Student: Which surface of the target, a hemerythrin from Colwelliaceae, does this nanobody cover?

Target: MSLIEWDHAKLSVGIESIDREHQVIVEFINDIAKNINKNAPADYLEMLFDRLISYTQYHFASEEAYFKHLSMQDVLLHRLQHKHFIEQLYAYKMDVHHNVTTVLLDNLLDWFVSHIQSEDRKLIQAINK

Starting nanobody: QVQLQESGGGLVQAGGSLRLSCAASGSIIPIEFSGWYRQAPGKEREFVAGILGNGKTYYADSVKGRFTISRDNAKNTVYLQMNSLKPEDTAVYYCAVEALVPVSPGSNDPDLEKYWGQGTQVTVSS

Predicted starting complex, target first:
């Protein structure tokens, strides 16, 4: 299992503010993984998840402001992926003491990277065209 | 830019109380997180208390029931009320704030910025 380091060449979507927001989300996930490995107290882990959820909702709102550039089908798909990611974060938060491991966080991070490389890039390409 | 000014530290007898303040100033969009951390000599910095923008609070086990974090949004100030102080609470206390700040004047694209105070000494004598 591994944490992801930010690789600008692989992960940039071409808009500086969105790239910074993606980096913040990656940093939050990496920080949660580090604290799980240190056996951090439950309240601290819950706080980290709540901070990640709050920031992710802000980030998704930033992206959704650009949805006027997408087809209706692409908007629906993108919103569904955002909803799914938030639901997964809440599910992990609820299980922070029992079932959340760095392996589960690595899977979450892989999903997020896939989302960036597919739907977010599609959005940015639509903005630029 | 956000600037943090901590106050309220000092010397107090065991069993006493102190109230720390951390005032944020500068061009500010709403604060997303405020927290207090502490570091005793020879020890790692540890989390003490935190408050999110929605008002939810979090406490380290060692301070639950004795410390209360609160925020005055009108003054952009976060407080830590410390009651029933113990010698083990002796440390430098640091305020931390995360806020959305415009990347440039007049921009609609804020960035999440993290800020730390300089620290204020709390000393609890027995």
């Amino acid at each position: 299992m591994s944490l992801i380091e930010w690789d600008h060449a692989k992960l940039s979507v071409g808009i500086e503010s969105i790239d910074r927001e993606h980096q913040v989300i990656v940093e939050f996930i990496n920080d949660i993984a580090k604290n799980i490995n240190k056996n951090a107290p439950a309240d601290y882990l819950e706080m980290l998840f709540d901070r990640l959820i709050s920031y992710t909702q802000y980030h998704f709102a930033s992206e959704e402001a650009y949805f006027k550039h997408l087809s209706m089908q692409d908007v629906l798909l993108h919103r569904l992926q955002h909803k799914h990611f938030i639901e997964q974060l809440y599910a992990y938060k609820m299980d922070v003491h029992h079932n959340v491991t760095t392996v589960l966080l690595d899977n979450l991070l892989d999903w997020f990277v896939s989302h960036i490389q597919s739907e977010d890039r599609k959005l940015i390409q639509a903005i630029n065209k | 830019q956000v600037q943090l000014q901590e106050s309220g530290g000092g010397l107090v007898q065991a069993g006493g109380s102190l109230r720390l303040s951390c005032a944020a100033s500068g061009s500010i969009i709403p604060i997303e997180f405020s927290g207090w951390y502490r570091q005793a000599p020879g020890k790692e910095r540890e989390f003490v208390a935190g408050i999110l923008g929605n008002g939810k609070t979090y406490y380290a086990d060692s301070v639950k029931g004795r410390f209360t974090i609160s925020r005055d949004n009108a003054k952009n100030t976060v407080y830590l009320q410390m009651n029933s102080l113990k010698p083990e609470d002796t440390a430098v206390y640091y305020c931390a704030v995360e806020a959305l700040v415009p990347v440039s004047p007049g921009s609609n694209d804020p960035d999440l910025e993290k800020y730390w105070g300089q620290g204020t000494q709390v000393t609890v004598s027995s």

Tutor: A helical face, where the target's Tyr44, Met47, Tyr55 and Tyr58 lie among charged residues such as Glu46, Asp50 and Arg51. All structures and binding effects here are computed, not measured. Numbering runs sequentially along each chain, without an antibody scheme, and both chains have a Tyr58.

Student: The first design swaps three binder residues: Tyr58Gln, Glu98Asp and Asp109Pro. What happens?

Tutor: Binder Tyr58 lies against target Glu46, Met47 and Asp50, hydrogen-bonding to the last; Glu98 pairs with target Arg51, and Asp109 grazes target Ser17. Predicted affinity decreases sharply. No reliable pose emerges, so the cause is unclear.

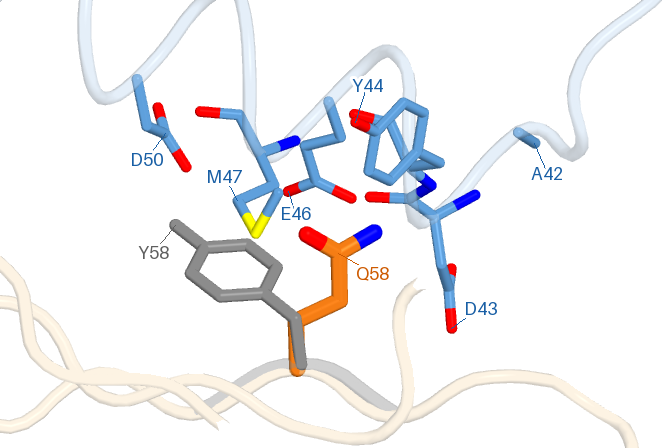
Tyr58Gln near target Met47 and Asp50, with the old side chain gray, the new one orange and target residues blue. Throughout, dashed lines are the polar contacts of just the one model drawn; some don't hold up in repeat predictions, and the text doesn't count them.

Student: And Glu98Asp alone, at that salt bridge to target Arg51?

Tutor: It is predicted to bind better and becomes the template, the design that later swaps build on. The bridge persists, perhaps fitting better with a shorter side chain. The earlier loss therefore probably involves the other swaps.

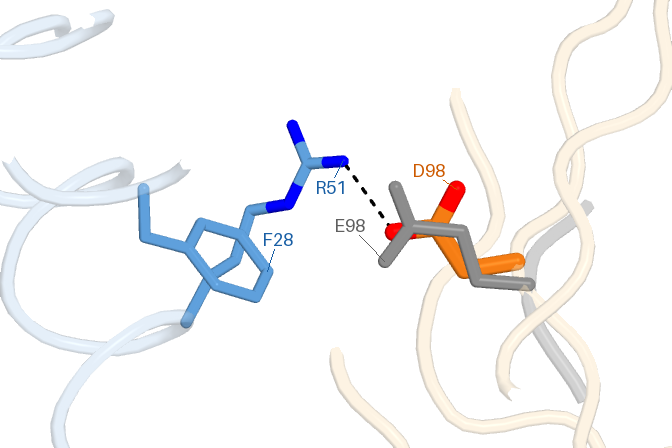
Glu98Asp with target Phe28 and Arg51.

Student: What about Tyr59Leu, where the tyrosine just brushes target Asp43?

Tutor: Predicted binding is about the same, so the template stays. Leucine makes no lasting contact, suggesting that touch matters little.

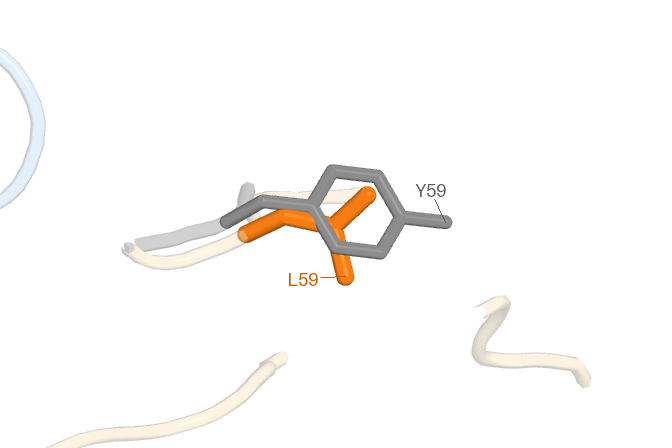
Tyr59Leu, with no target residue close enough to draw.

Student: Next come Phe33Arg, Gly50Asp and Leu52Met. Phe33 rests on target Met47 and Arg51, Gly50 skims that methionine, and Leu52 meets target Asp50 and Arg51.

Tutor: The calculation strongly disfavors them and cannot place the binder confidently. New charges beside a greasy methionine may be costly, though no swap is isolated.

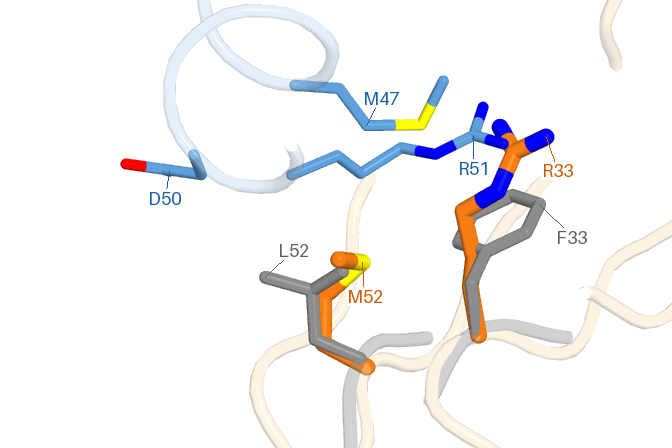
Phe33Arg and Leu52Met with target Met47, Asp50 and Arg51.

Student: Binder Lys56 forms salt bridges with target Glu46 and Asp50, near target Lys93. What does Lys56Trp do?

Tutor: It is predicted to impair binding severely, leaving the pose uncertain. A bulky neutral ring cannot replace those bridges, which likely explains it.

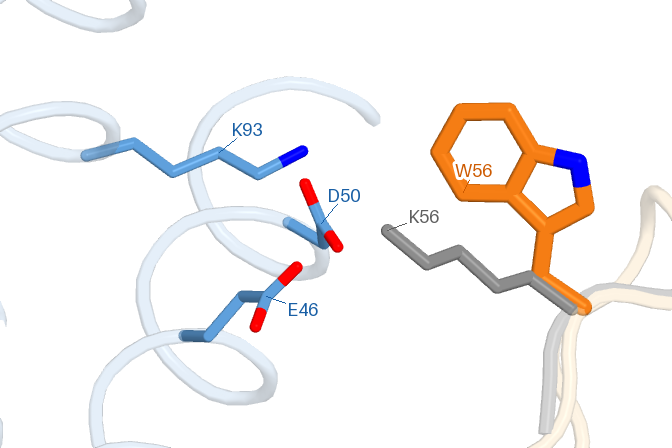
Lys56Trp with target Glu46, Asp50 and Lys93.

Student: And Leu112Trp, where leucine sits against target Phe28 and Tyr55?

Tutor: Predicted affinity hardly moves, and leucine stays. Tryptophan covers target Ser54, Tyr55 and Tyr58, with a backbone hydrogen bond to the last. However, contact with target Phe28 goes, as do Leu52's with target Arg51 and Asp109's with target Ser17, so gains and losses may cancel.

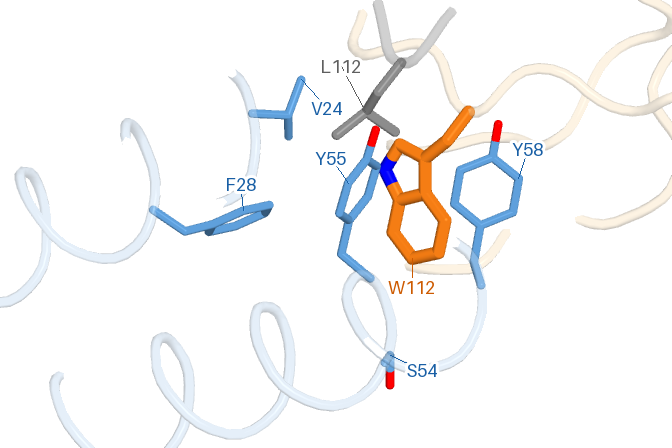
Leu112Trp with target Phe28, Ser54, Tyr55 and Tyr58.

Student: How about Glu32Leu, Val101Ala and Glu113Tyr? Glu32 grazes target Ser54, and the other two have no stable partner.

Tutor: This design is favored by the calculation and becomes the template. Leu32 lies on target Tyr55 and Tyr58, Ala101 brushes target Arg20, and Tyr113 meets target Val24. The pose shifts, costing contacts that include Asp111's salt bridge to target Arg20 and Leu112's packing against target Phe28. The new hydrophobic contacts plausibly outweigh those losses.

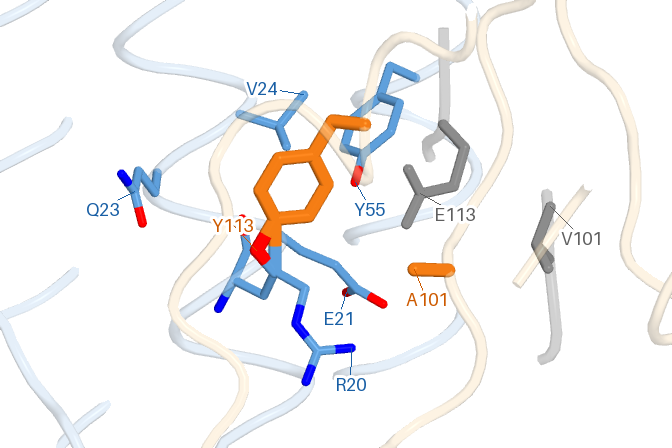
Glu113Tyr and Val101Ala with target Arg20 and Val24.

Student: Does Gly106Thr matter, given that the glycine has no steady contact?

Tutor: The calculation is essentially indifferent. Threonine finds no lasting partner either, and the template keeps glycine.

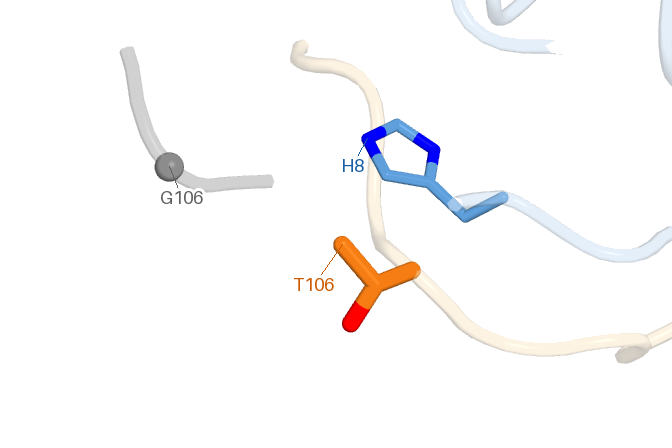
Gly106Thr with target His8.

Student: Now Tyr58Trp, Asp98Trp and Pro102Tyr. Binder Tyr58 contacts target Met47 and Asp50, Asp98 pairs with target Arg51, and Pro102 has a backbone hydrogen bond to target Arg20.

Tutor: The design is predicted to bind far worse, with no dependable pose. It removes the hydroxyl at 58 and the charge at 98 while adding bulk at every site; any of these could hurt.

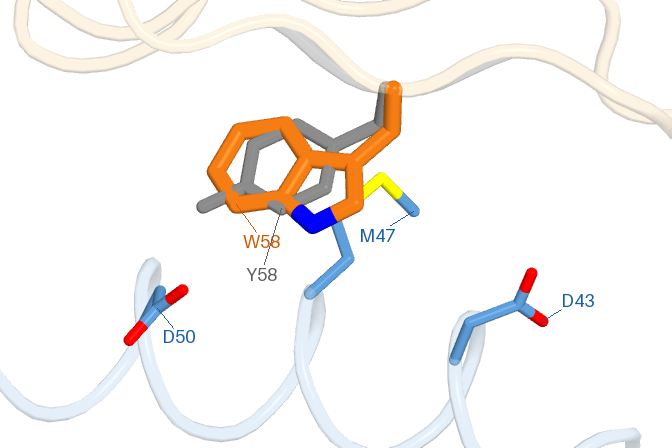
Tyr58Trp with target Asp43, Met47 and Asp50.

Student: Binder Leu100 leans on target Tyr55 and Tyr58. What of Leu100Lys?

Tutor: Predicted affinity decreases steeply. The binder adopts a different pose, in which lysine holds no steady contact. Those rings probably suit a nonpolar neighbor better than a charge that needs water.

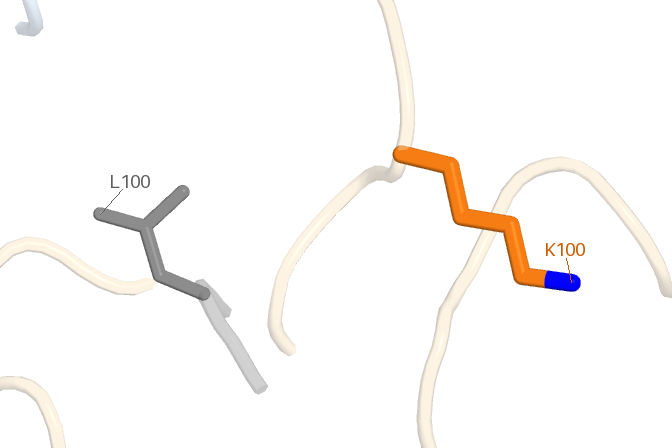
Leu100Lys, with no target residue within drawing range.

Student: What about Phe33Val, Leu52Ile and Lys114Asn? Phe33 and Leu52 together cover target Met47, Asp50 and Arg51, while Lys114 sits near that like-charged arginine.

Tutor: They are predicted to impair binding greatly, and the pose is unresolved. Any relief from repulsion may be outweighed by poorer packing from the beta-branched replacements.

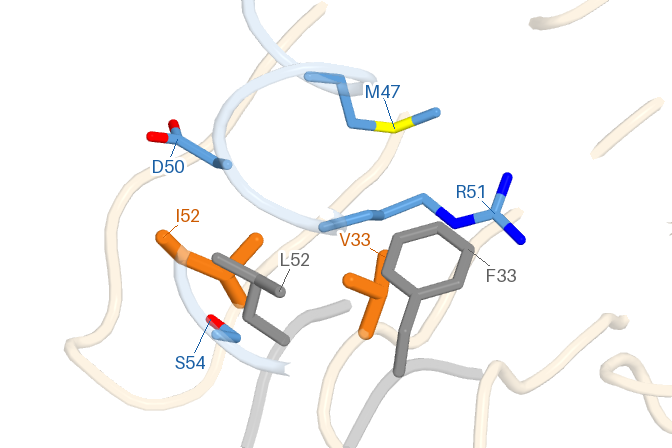
Leu52Ile and Phe33Val with target Met47, Asp50 and Arg51.

Student: Leu32Glu restores the starting residue where leucine touches target Tyr55 and Tyr58. How does it fare?

Tutor: It is predicted to bind worse. Glutamate instead touches and hydrogen-bonds to target Ser54, apparently a poor trade. This single reversal suggests Leu32 contributes to the earlier three-swap gain.

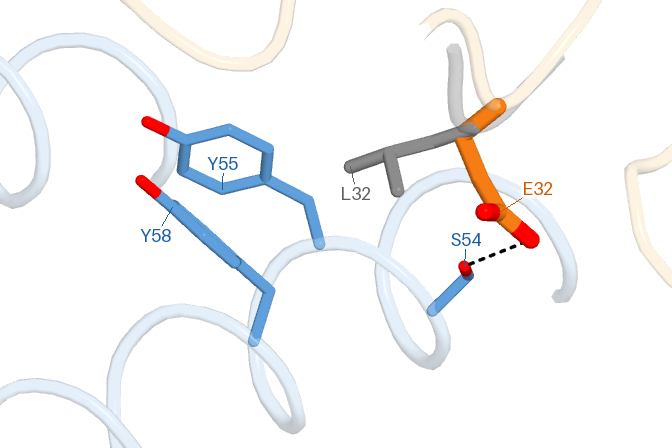
Leu32Glu with target Ser54, Tyr55 and Tyr58.

Student: And Pro30Asn, where proline rests against target Tyr58?

Tutor: Predicted affinity increases, and Asn30 joins the template. It rests against the same tyrosine, so the contacts don't explain the gain.

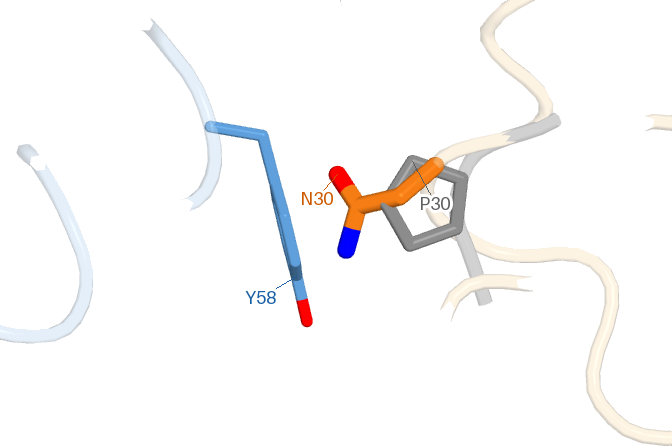
Pro30Asn with target Tyr58.

Student: What does Leu32Val do to the leucine's contact with target Tyr55 and Tyr58?

Tutor: The calculation disfavors it. Valine has no persistent contact, although binder Leu52 now meets target Ser54. Being hydrophobic seems insufficient here without leucine's reach.

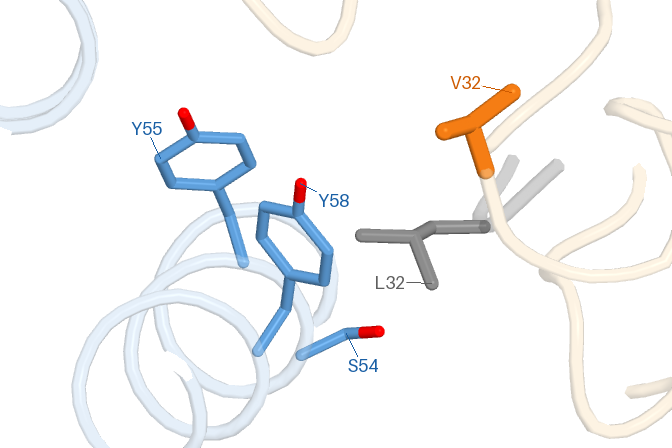
Leu32Val with target Ser54, Tyr55 and Tyr58.

Student: Consider Leu32Gln, Leu100Arg and Asp109Glu. Both leucines engage target Tyr55 and Tyr58, and Asp109 skims target Glu27.

Tutor: That design is predicted to bind much worse. In a shifted pose, Gln32 only grazes target Ser54 and the tyrosines, Arg100 still meets target Tyr58, and Glu109 has no steady partner. Binder Tyr37 gains a hydrogen bond to target Tyr44, and Leu112 reaches target Tyr58, but these seemingly cannot offset losing both leucines.

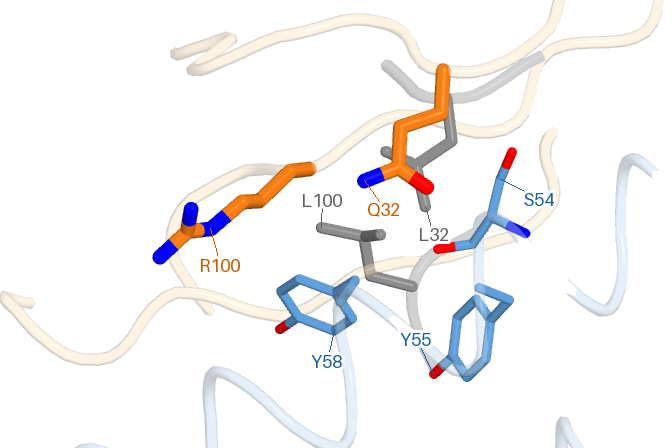
Leu32Gln and Leu100Arg with target Ser54, Tyr55 and Tyr58.

Student: How does Lys56Arg fare at the bridges to target Glu46 and Asp50?

Tutor: It is predicted to bind about equally well, so lysine stays. Arginine keeps both bridges, packs against target Glu46 and remains near target Lys93. Set beside the tryptophan result, this suggests positive charge is what counts.

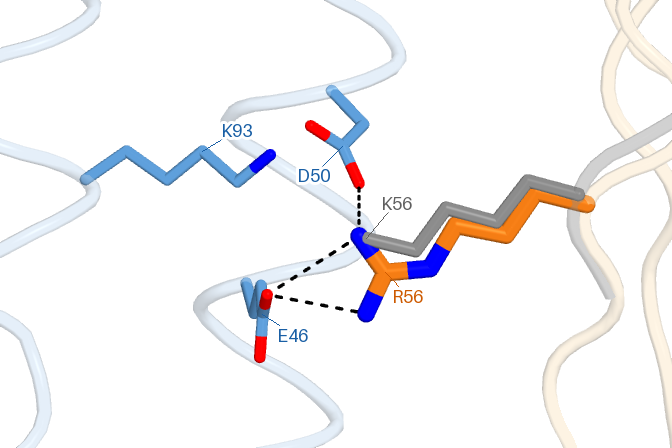
Lys56Arg with target Glu46, Asp50 and Lys93.

Student: And Tyr58Val, Asn108Gln and Tyr113Phe? Binder Tyr58 contacts target Met47 and Asp50, Asn108 brushes target Ser2, Glu5 and Glu27, and Tyr113 lies on target Val24 and Glu27.

Tutor: The calculation heavily disfavors them and yields no trustworthy pose. Losing binder Tyr58's ring and its hydrogen bond to target Asp50 is a plausible cause, but the other swaps may contribute.

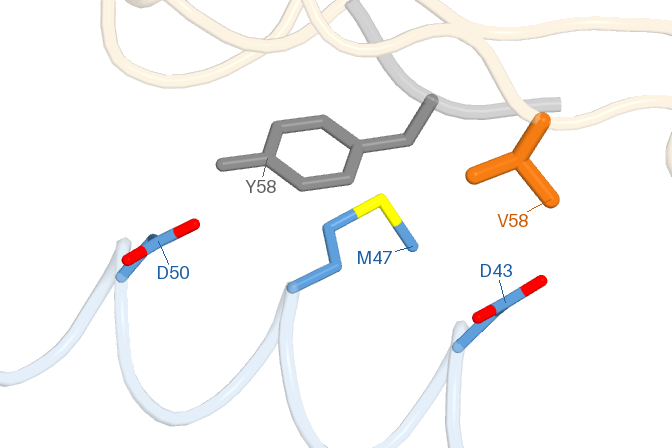
Tyr58Val with target Asp43, Met47 and Asp50.

Student: What about Lys56Tyr, Ala101Leu and Asn108Tyr? Lys56 bridges target Glu46 and Asp50, Ala101 sits against target Arg20, and Asn108 has those same light touches.

Tutor: Predicted affinity decreases greatly, and the binder's placement is uncertain. Losing the charge at 56 would fit the earlier pattern, though crowding from the other swaps is also possible.

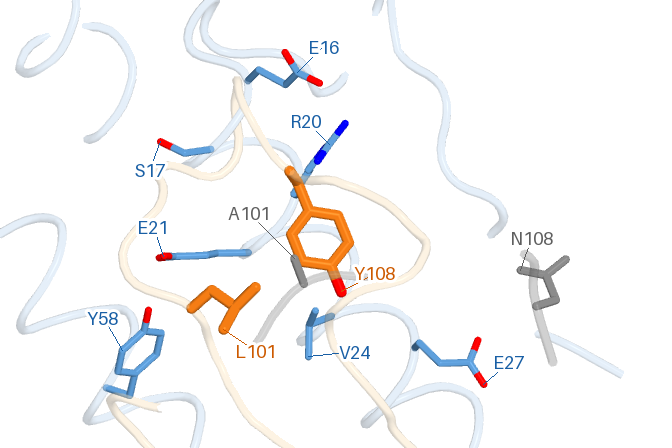
Asn108Tyr and Ala101Leu with target Arg20, Val24 and Glu27.

Student: Which design comes out best overall?

Tutor: The template carrying Pro30Asn, Glu32Leu, Glu98Asp, Val101Ala and Glu113Tyr. It is predicted to bind far better than the start, with a confidently modelled interface.

Its sequence: QVQLQESGGGLVQAGGSLRLSCAASGSIINILFSGWYRQAPGKEREFVAGILGNGKTYYADSVKGRFTISRDNAKNTVYLQMNSLKPEDTAVYYCAVDALAPVSPGSNDPDLYKYWGQGTQVTVSS

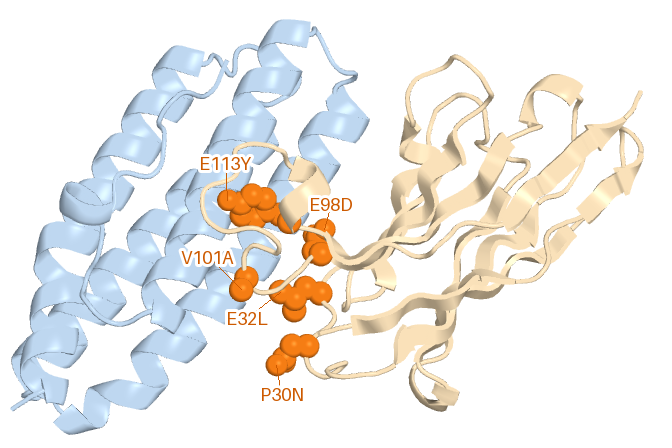
The whole final complex, with the target pale blue, the binder pale orange and side chains that differ from the start as orange spheres.

Student: So what does this target want from a binder?

Tutor: The predictions favor matched charges beside hydrophobic packing. Single swaps support lysine or arginine at binder position 56 for target Glu46 and Asp50, aspartate over glutamate at 98 for target Arg51, and leucines at 32 and 100 for target Tyr55 and Tyr58. They also favor asparagine over proline at 30, for unclear reasons.

Binder Phe33, Leu52 and Tyr58 cover the patch formed by target Met47, Asp50 and Arg51, while binder Ala101, Pro102 and Tyr113 cover the area around target Arg20 and Val24. These rings and nonpolar side chains look worth keeping, though they change only in combinations. Binder Phe47, on target Tyr44 and Met47, and Lys64, paired with target Asp43, remain untested.

The predictions argue against a neutral aromatic at binder position 56, a short or charged side chain at 32, and a positive charge at 100.